The site on L-dopachrome isomerase from Trichuris muris poses a problem of mixed chemistry. Leucine, alanine, methionine and phenylalanine side chains lie among acids, lysines and glutamines, so a binder has to cover nonpolar surface without stranding the polar groups beside it. All structures and binding effects described here are computed predictions, and none has been measured.

Target sequence: MPMITVASSVPADQIPVEFCSLLTDLLAAMLQKPRERVVVHLMSDQRVRVGNSDEPSVVASLSSIGKIGADFNQEHLNQLCSFFRKHLNVSPKNTVVRFVDLIPINVAWNGQLRDK

Starting minibinder, 64 residues: MTPEEKWAALTPAEQERAKVLYSLAKFHQRVYGIDLEKNPAFVKYARKVGLTPAQLEEVVEASS

Folding the sequences together gives this model.
Amino acid sequence: MPMITVASSVPADQIPVEFCSLLTDLLAAMLQKPRERVVVHLMSDQRVRVGNSDEPSVVASLSSIGKIGADFNQEHLNQLCSFFRKHLNVSPKNTVVRFVDLIPINVAWNGQLRDK
Amino acid sequence: MTPEEKWAALTPAEQERAKVLYSLAKFHQRVYGIDLEKNPAFVKYARKVGLTPAQLEEVVEASS
């Protein structure tokens, strides 16, 4: 079950109404999972600071069962940075992404663990 | 070899890579307006596996 949290200093009124649906589509493509299995959690208007900068920023966490690691993460990062630049006007230097490879037993949805 | 034969000769990992790149290329086309034939990663991979971008699109679509 792919999940992304996006915390951003960008105000809600500057974020396209379709942001979450487009990000869902991007993750589905990146991870080859059905859109119905993707969770997007957007937190606008956050007090977020990256380095010594007051510029608009993003702190994100991308988690998935598999498709996370040395062979995948740089490409995921490139796609996410392009997306945040296009839709939030946040540059890669102000974007931090944490990647989490989930163990199926540590993920649950719809009352069930994802180990099966 | 036909495009279908070239596709069938790819490893599962190579086929999976093609599917990822195709899905991303379609996303970029819809969201960024970049045609498949001009998507650098998709074009480069099509060439790597001995297909045109149009041929790669066709075999990936047929496999889904």
């Amino acid at each position: 079950m792919p999940m992304i949290t996006v915390a951003s200093s960008v105000p809600a009124d500057q974020i396209p109404v379709e942001f979450c649906s487009l990000l869902t589509d991007l993750l589905a493509a990146m991870l080859q999972k059905p859109r119905e299995r993707v969770v997007v959690h957007l937190m606008s208007d956050q007090r977020v600071r990256v380095g010594n900068s007051d510029e608009p920023s993003v702190v994100a966490s991308l988690s998935s069962i598999g498709k996370i690691g040395a062979d995948f993460n740089q490409e995921h990062l490139n796609q996410l940075c392009s997306f945040f630049r296009k839709h939030l006007n946040v540059s890669p230097k102000n974007t931090v992404v944490r990647f989490v490879d989930l163990i199926p037993i540590n993920v649950a949805w719809n009352g069930q663990l994802r180990d099966k | 070899m036909t495009p279908e034969e070239k596709w069938a000769a790819l490893t599962p990992a190579e086929q999976e890579r093609a599917k990822v790149l195709y899905s991303l290329a379609k996303f970029h086309q819809r969201v960024y307006g970049i045609d498949l034939e001009k998507n650098p990663a998709f074009v480069k991979y099509a060439r790597k596996v001995g297909l045109t971008p149009a041929q790669l699109e066709e075999v990936v679509e047929a496999s889904s």

The binder meets the target through its second helix. In the middle, V20 rests against target Q32, S23 touches target A29 and hydrogen-bonds to Q32, and L24 covers target A29, M30 and Q79. Further along, F27 lies against target D25, L26 and F83, H28 hydrogen-bonds to target Q79, and Y32 leans on target K86. Salt bridges join binder E16, R17 and R30 to target K67, E75 and D25, respectively. Each mutant is built on the best binder so far, called the incumbent.

For R17K, F27W and H28E together, the predicted outcome is a large loss of affinity. The mutant has no reliable bound pose, so its contacts cannot be read. It alters the partners of target E75 and Q79 and enlarges the ring against target L26, and any of these changes could be responsible.

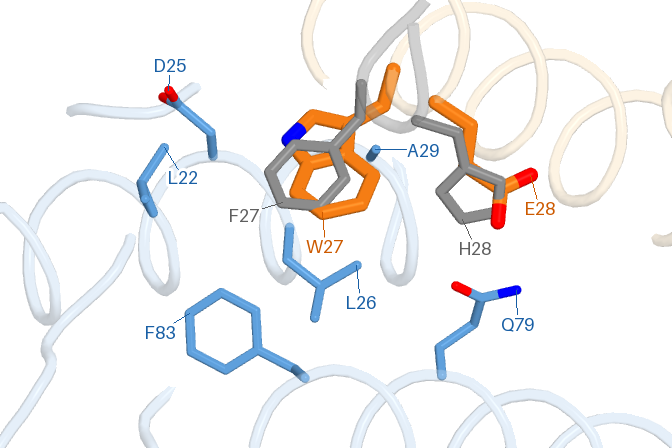
F27W and H28E near target D25, L26, Q79 and F83, with old side chains gray, new ones orange and target residues blue. Each close-up shows one of several predicted models, with close polar atoms joined by dashes; only those that persist from model to model count as bonds in the text.

The L24I mutant's affinity probably rises above the incumbent's. Isoleucine covers the same target residues as leucine, A29, M30 and Q79, while binder V31 gains contact with target L22 and binder Y32 with target H87. Branching closer to the backbone may let this end of the helix settle more snugly. L24I is carried forward.

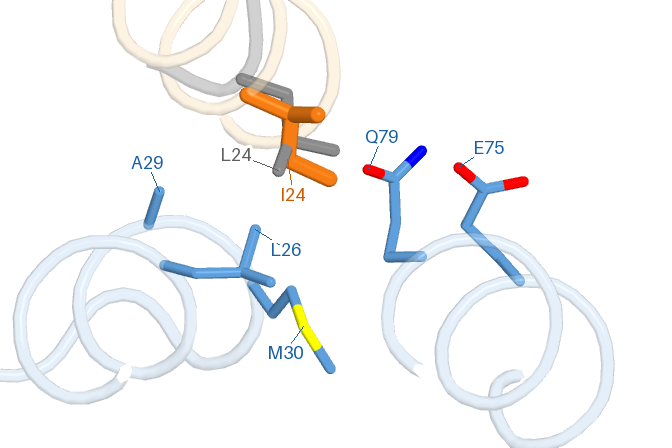
L24I among target A29, M30 and Q79.

With S23M, F27W and R30Y, predicted binding deteriorates sharply. No trustworthy pose emerges. The substitutions remove the hydroxyl that bonds to target Q32 and the charge that pairs with target D25. They may also crowd one face of the helix with bulky groups.

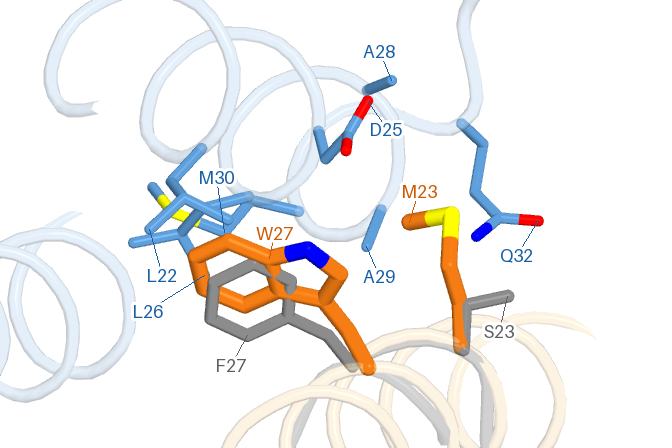
F27W and S23M, laid onto the earlier design's pose, near target D25, L26, A29 and Q32.

Grafting F27W alone onto the incumbent loosens its modelled grip. Tryptophan keeps the contacts with target D25, L26 and F83, touches target L22 and hydrogen-bonds to its backbone. Binder R30, however, loses its salt bridge to D25. The larger ring seems to fit at some expense to its surroundings, and its added contacts do not compensate.

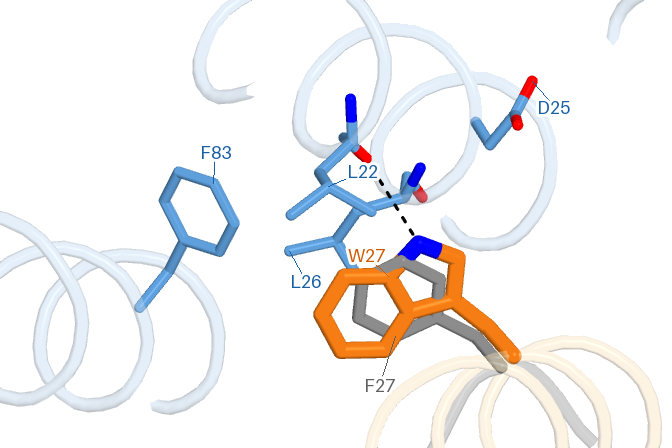
F27W beside target L22, D25, L26 and F83.

When E16W, K19G and R30A are introduced, the complex is predicted to be weaker. W16 spreads over target Q32, K67 and F72 in place of the K67 salt bridge, and A30 cannot reach target D25. Position 19 only grazes target Q32 either way, but glycine there may destabilize the helix, adding to any cost of the lost charge pairs.

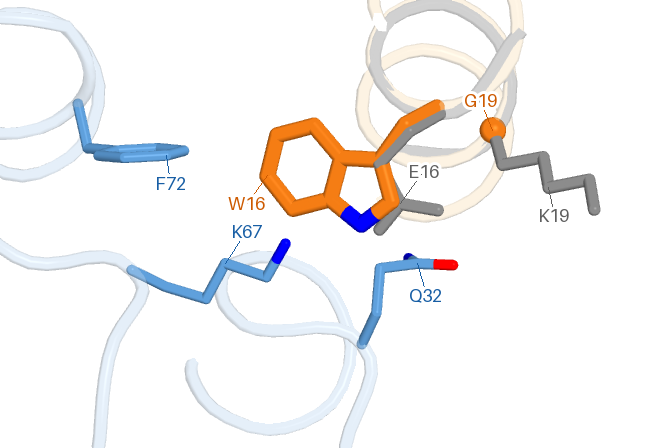
E16W and K19G near target Q32, K67 and F72.

The mutant with V20F, F27Y and H28L shows a large loss in computed affinity. F20 reaches target M30, F72, E75 and H76, Y27 exchanges target F83 for A29, and L28 gives up the hydrogen bond to target Q79. Despite new contacts elsewhere, binder S23 and I24 stop packing against target A29, and S23 loses its bond to Q32. This suggests that the middle of the helix is displaced.

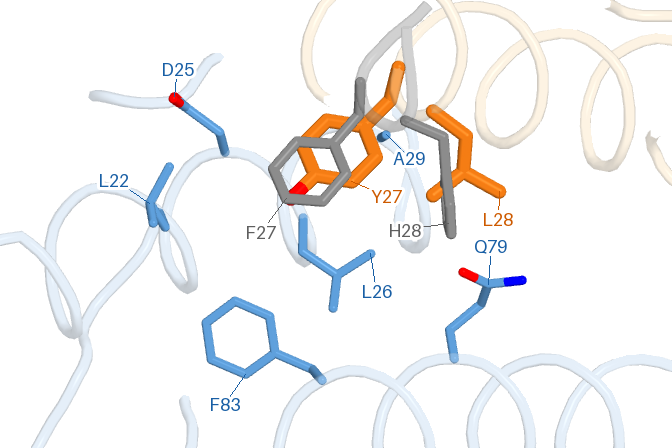
F27Y and H28L near target D25, L26, A29 and Q79.

For E16L, K19E and I34L, the prediction is a steep drop in affinity. L16 lies against target K67 and F72 but cannot form a salt bridge. E19 still only brushes target Q32, and loop position 34 makes no lasting contact. Leaving K67 without its acid may matter, though the contacts do not explain so large a drop.

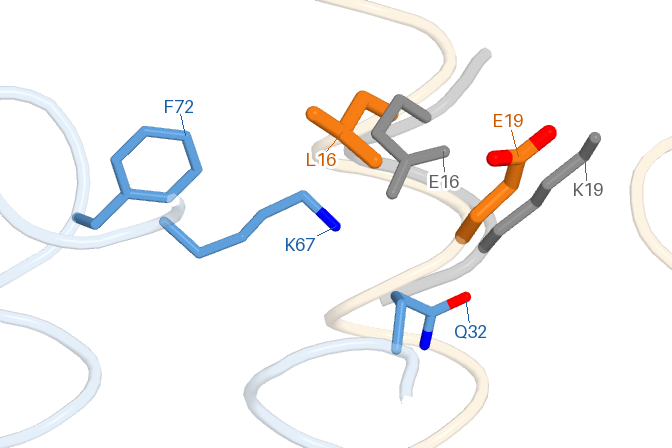
E16L and K19E beside target Q32, K67 and F72.

With K19E, F27L and Y32R, affinity probably sinks far below the incumbent's. The mutant cannot be placed with confidence. It removes two aromatic rings from the interface and puts a positive charge where tyrosine meets target K86 and H87. Lost packing and repulsion are both plausible causes.

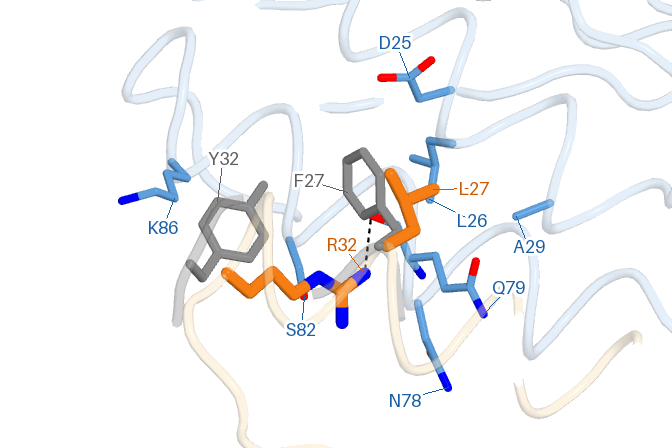
F27L and Y32R with target D25, L26, Q79 and K86.

Under K19R, I24K and Y45L, modelled binding deteriorates severely. There is no dependable pose to inspect. Positions 19 and 45, the latter in the third helix, have little or no target contact in the incumbent. Suspicion therefore falls on placing lysine against nonpolar target A29 and M30, although an effect on the binder's fold is also possible.

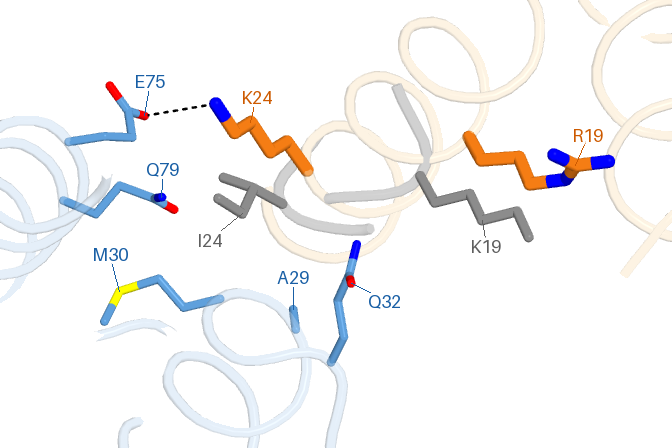
I24K and K19R near target A29, M30, Q32 and Q79.

Adding E16V, F27V and V31L to the incumbent greatly loosens its predicted grip. The bound arrangement is again uncertain. Valine can neither pair with target K67 nor match a phenyl ring's reach over target D25 and L26, and it is a poor helix former. The effect of leucine near target L22 cannot be separated out.

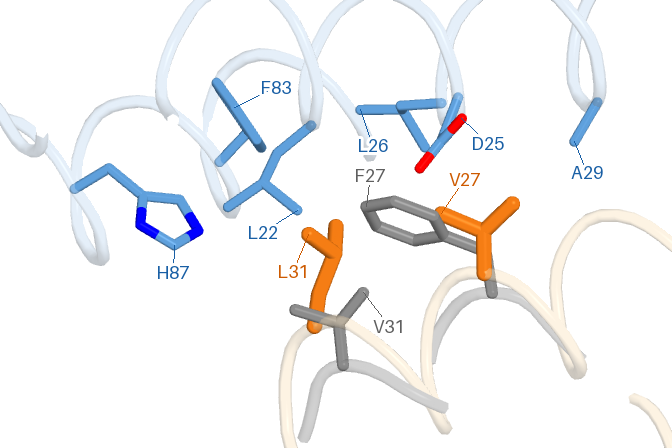
F27V and V31L near target L22, D25, L26 and F83.

When E16D, S23A and V31T are introduced, the modelled complex is about as tight as before. D16 scarcely reaches target K67, A23 keeps target A29 without the bond to Q32, and T31 still touches target L22. Binder R30 also loses its bridge to target D25. These polar links appear dispensable in this combination, and the incumbent stays.

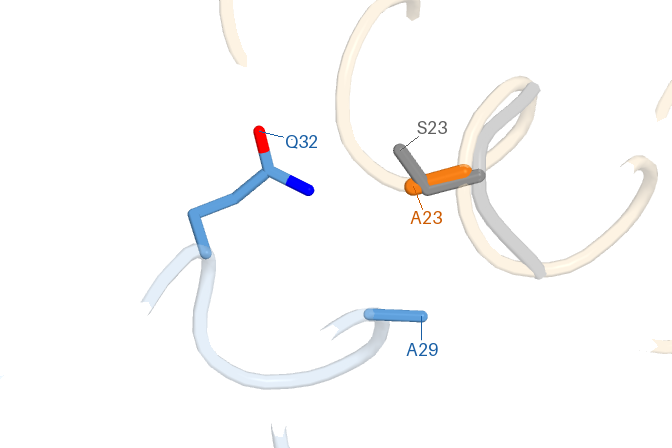
S23A beside target A29 and Q32.

The H28R mutant shows a loss in predicted affinity. Histidine hydrogen-bonds to target Q79, whereas arginine only skims Q79 and S82, and binder Y32 loses its hydrogen bond to target H87. The compact ring probably holds its polar group at a distance that the long, flexible arginine matches poorly.

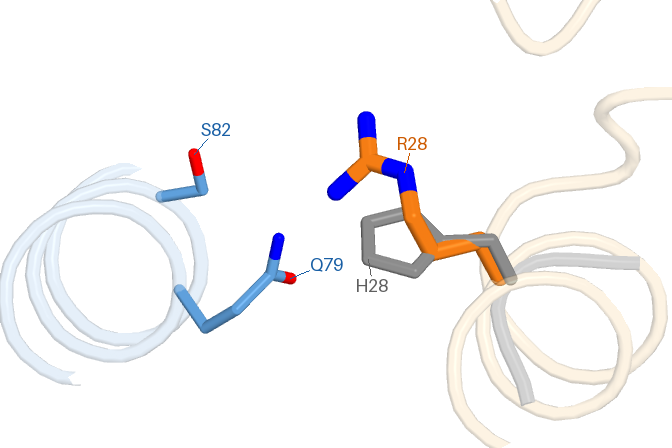
H28R near target Q79 and S82.

For A13K, V20I and D35P, the predicted outcome is a gain of affinity. K13 forms a salt bridge with target D71, where alanine has no stable contact. I20 extends beyond target Q32 to M30, K67 and F72, while loop residue P35 stays off the target. Binder E16 now nestles against target K67 and F72, and binder L21 against target E75, though F27 leaves target F83. The new charge pair and fuller packing plausibly both help, but neither is isolated. All three substitutions are carried forward.

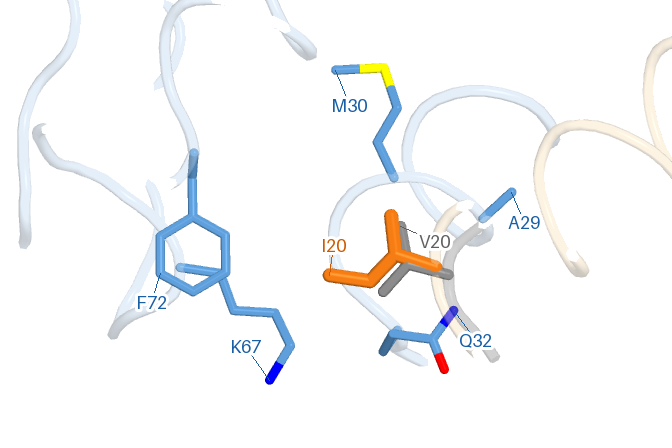
V20I among target M30, Q32, K67 and F72.

The affinity of the K13Y, S23T and Y32R mutant probably falls far below that of the new incumbent. The binder adopts a different pose, with Y13 at target E18 and T23 just reaching target Q79. R32 hydrogen-bonds to target Q32 but sits near the like charge of target K67. Changing contacts at both ends of the helix may remove what holds it in register.

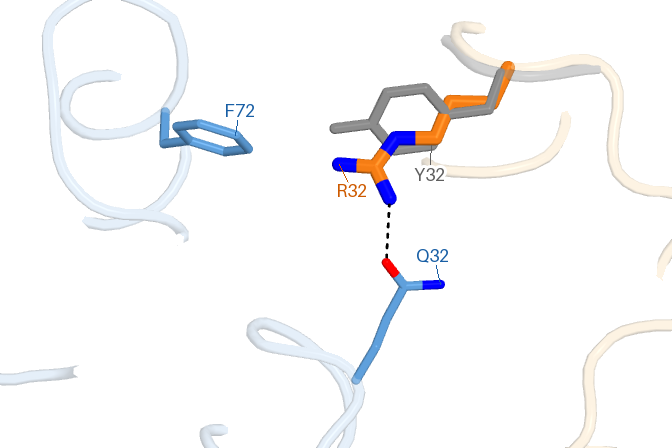
Y32R near target Q32 and F72, with the old binder laid onto the new pose.

With I20W, P35D and P53K, computed binding deteriorates. W20 hydrogen-bonds to the backbone of target M30 and extends to target E75 and H76, but binder E16 loses its salt bridge and packing at target K67 and F72. The indole seems to crowd out its neighbour. Positions 35 and 53 lie off the interface, though they could act through the fold.

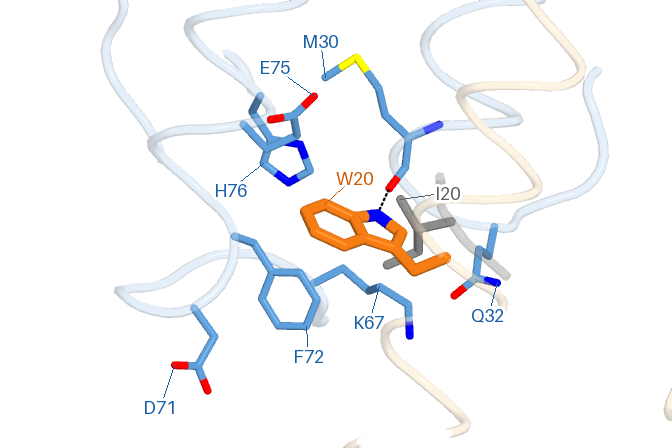
I20W among target M30, K67, F72, E75 and H76.

Making E16D alone leaves the incumbent's predicted grip about unchanged. Aspartate keeps the salt bridge to target K67 while giving up the packing against K67 and F72. Charge thus appears to matter more than length here. The incumbent retains E16.

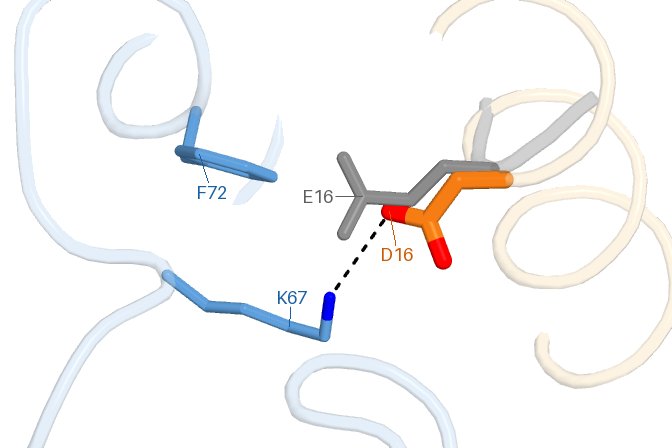
E16D beside target K67 and F72.

When I20L, L21M and F27Y are introduced, the complex is expected to be much weaker. L20 touches target M30 and E75 but abandons Q32, K67 and F72, while M21 stays on E75. Y27 gains a hydrogen bond to the backbone of target L22. As in the earlier mutant containing F27Y, binder I24 leaves target A29 and binder S23 loses its bond to target Q32. Both mutants also change position 20, so the cause remains ambiguous.

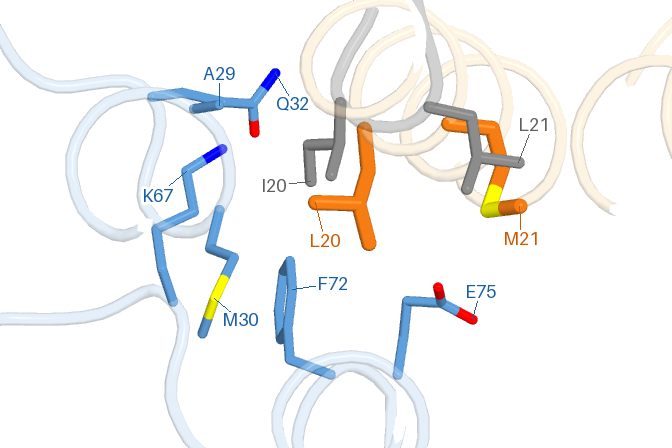
I20L and L21M near target M30, Q32, F72 and E75.

The mutant carrying L21N, Y32D and A54E loses modelled affinity. D32 forms a salt bridge with target K86 but forfeits target H87. N21 lets go of target E75, binder I20 slips off target M30, and E54 in the fourth helix makes no steady contact. The new charge pair apparently cannot repay these losses.

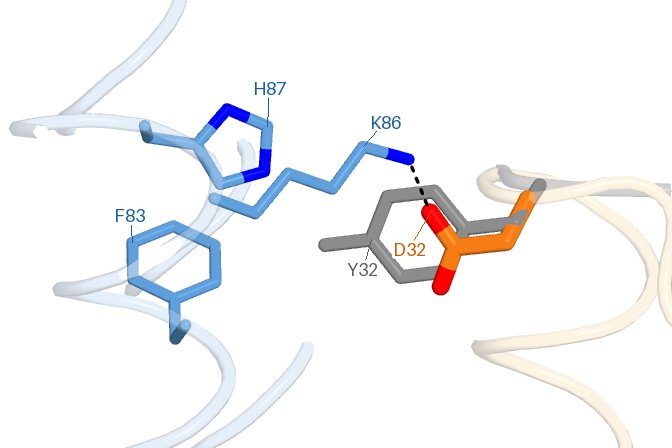
Y32D near target F83, K86 and H87.

For Y32H alone, the predicted outcome is a large loss of affinity. Histidine still touches target K86 but loses both the packing and the hydrogen bond with target H87, and binder E16 no longer packs against target K67. Tyrosine's longer ring and hydroxyl probably let it span K86 and H87 together.

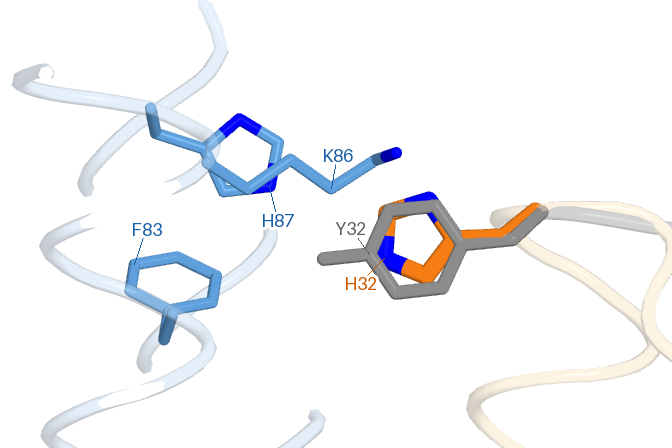
Y32H near target F83, K86 and H87.

The best design overall carries A13K, V20I, L24I and D35P. It is predicted to bind far better than the starting design, with a confidently modelled interface.

Final sequence: MTPEEKWAALTPKEQERAKILYSIAKFHQRVYGIPLEKNPAFVKYARKVGLTPAQLEEVVEASS

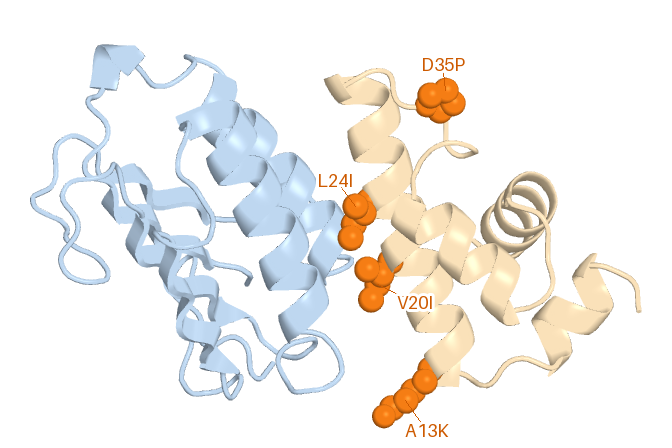
The whole final complex, with the target pale blue, the binder pale orange and side chains that differ from the start as orange spheres.

The predictions favor a helix with medium-sized, branched nonpolar residues at its centre: I24 over target A29, M30 and Q79, and I20 among target M30, Q32, K67 and F72. Only the benefit of I24 is shown in isolation. Single substitutions also support keeping F27 against target D25 and L26, H28 bonded to target Q79, and especially Y32 across target K86 and H87.

At the other end of the helix, the favored design matches charges, with lysine at 13 for target D71 and either acid at 16 for target K67. Its R17 bonds to the backbone of D71, and its L21 covers target E75. Binder positions 23 and 31 accept alanine and threonine in combination, even with the bridge from R30 to target D25 lost.

The predictions disfavor tryptophan at 27, arginine at 28 and histidine at 32. Less directly, they warn against aromatic bulk at 20, charge at 24, nonpolar residues at 16, and the other replacements tried for F27 and Y32. A larger side chain that adds contacts while unsettling its neighbours is repeatedly a poor trade at this site.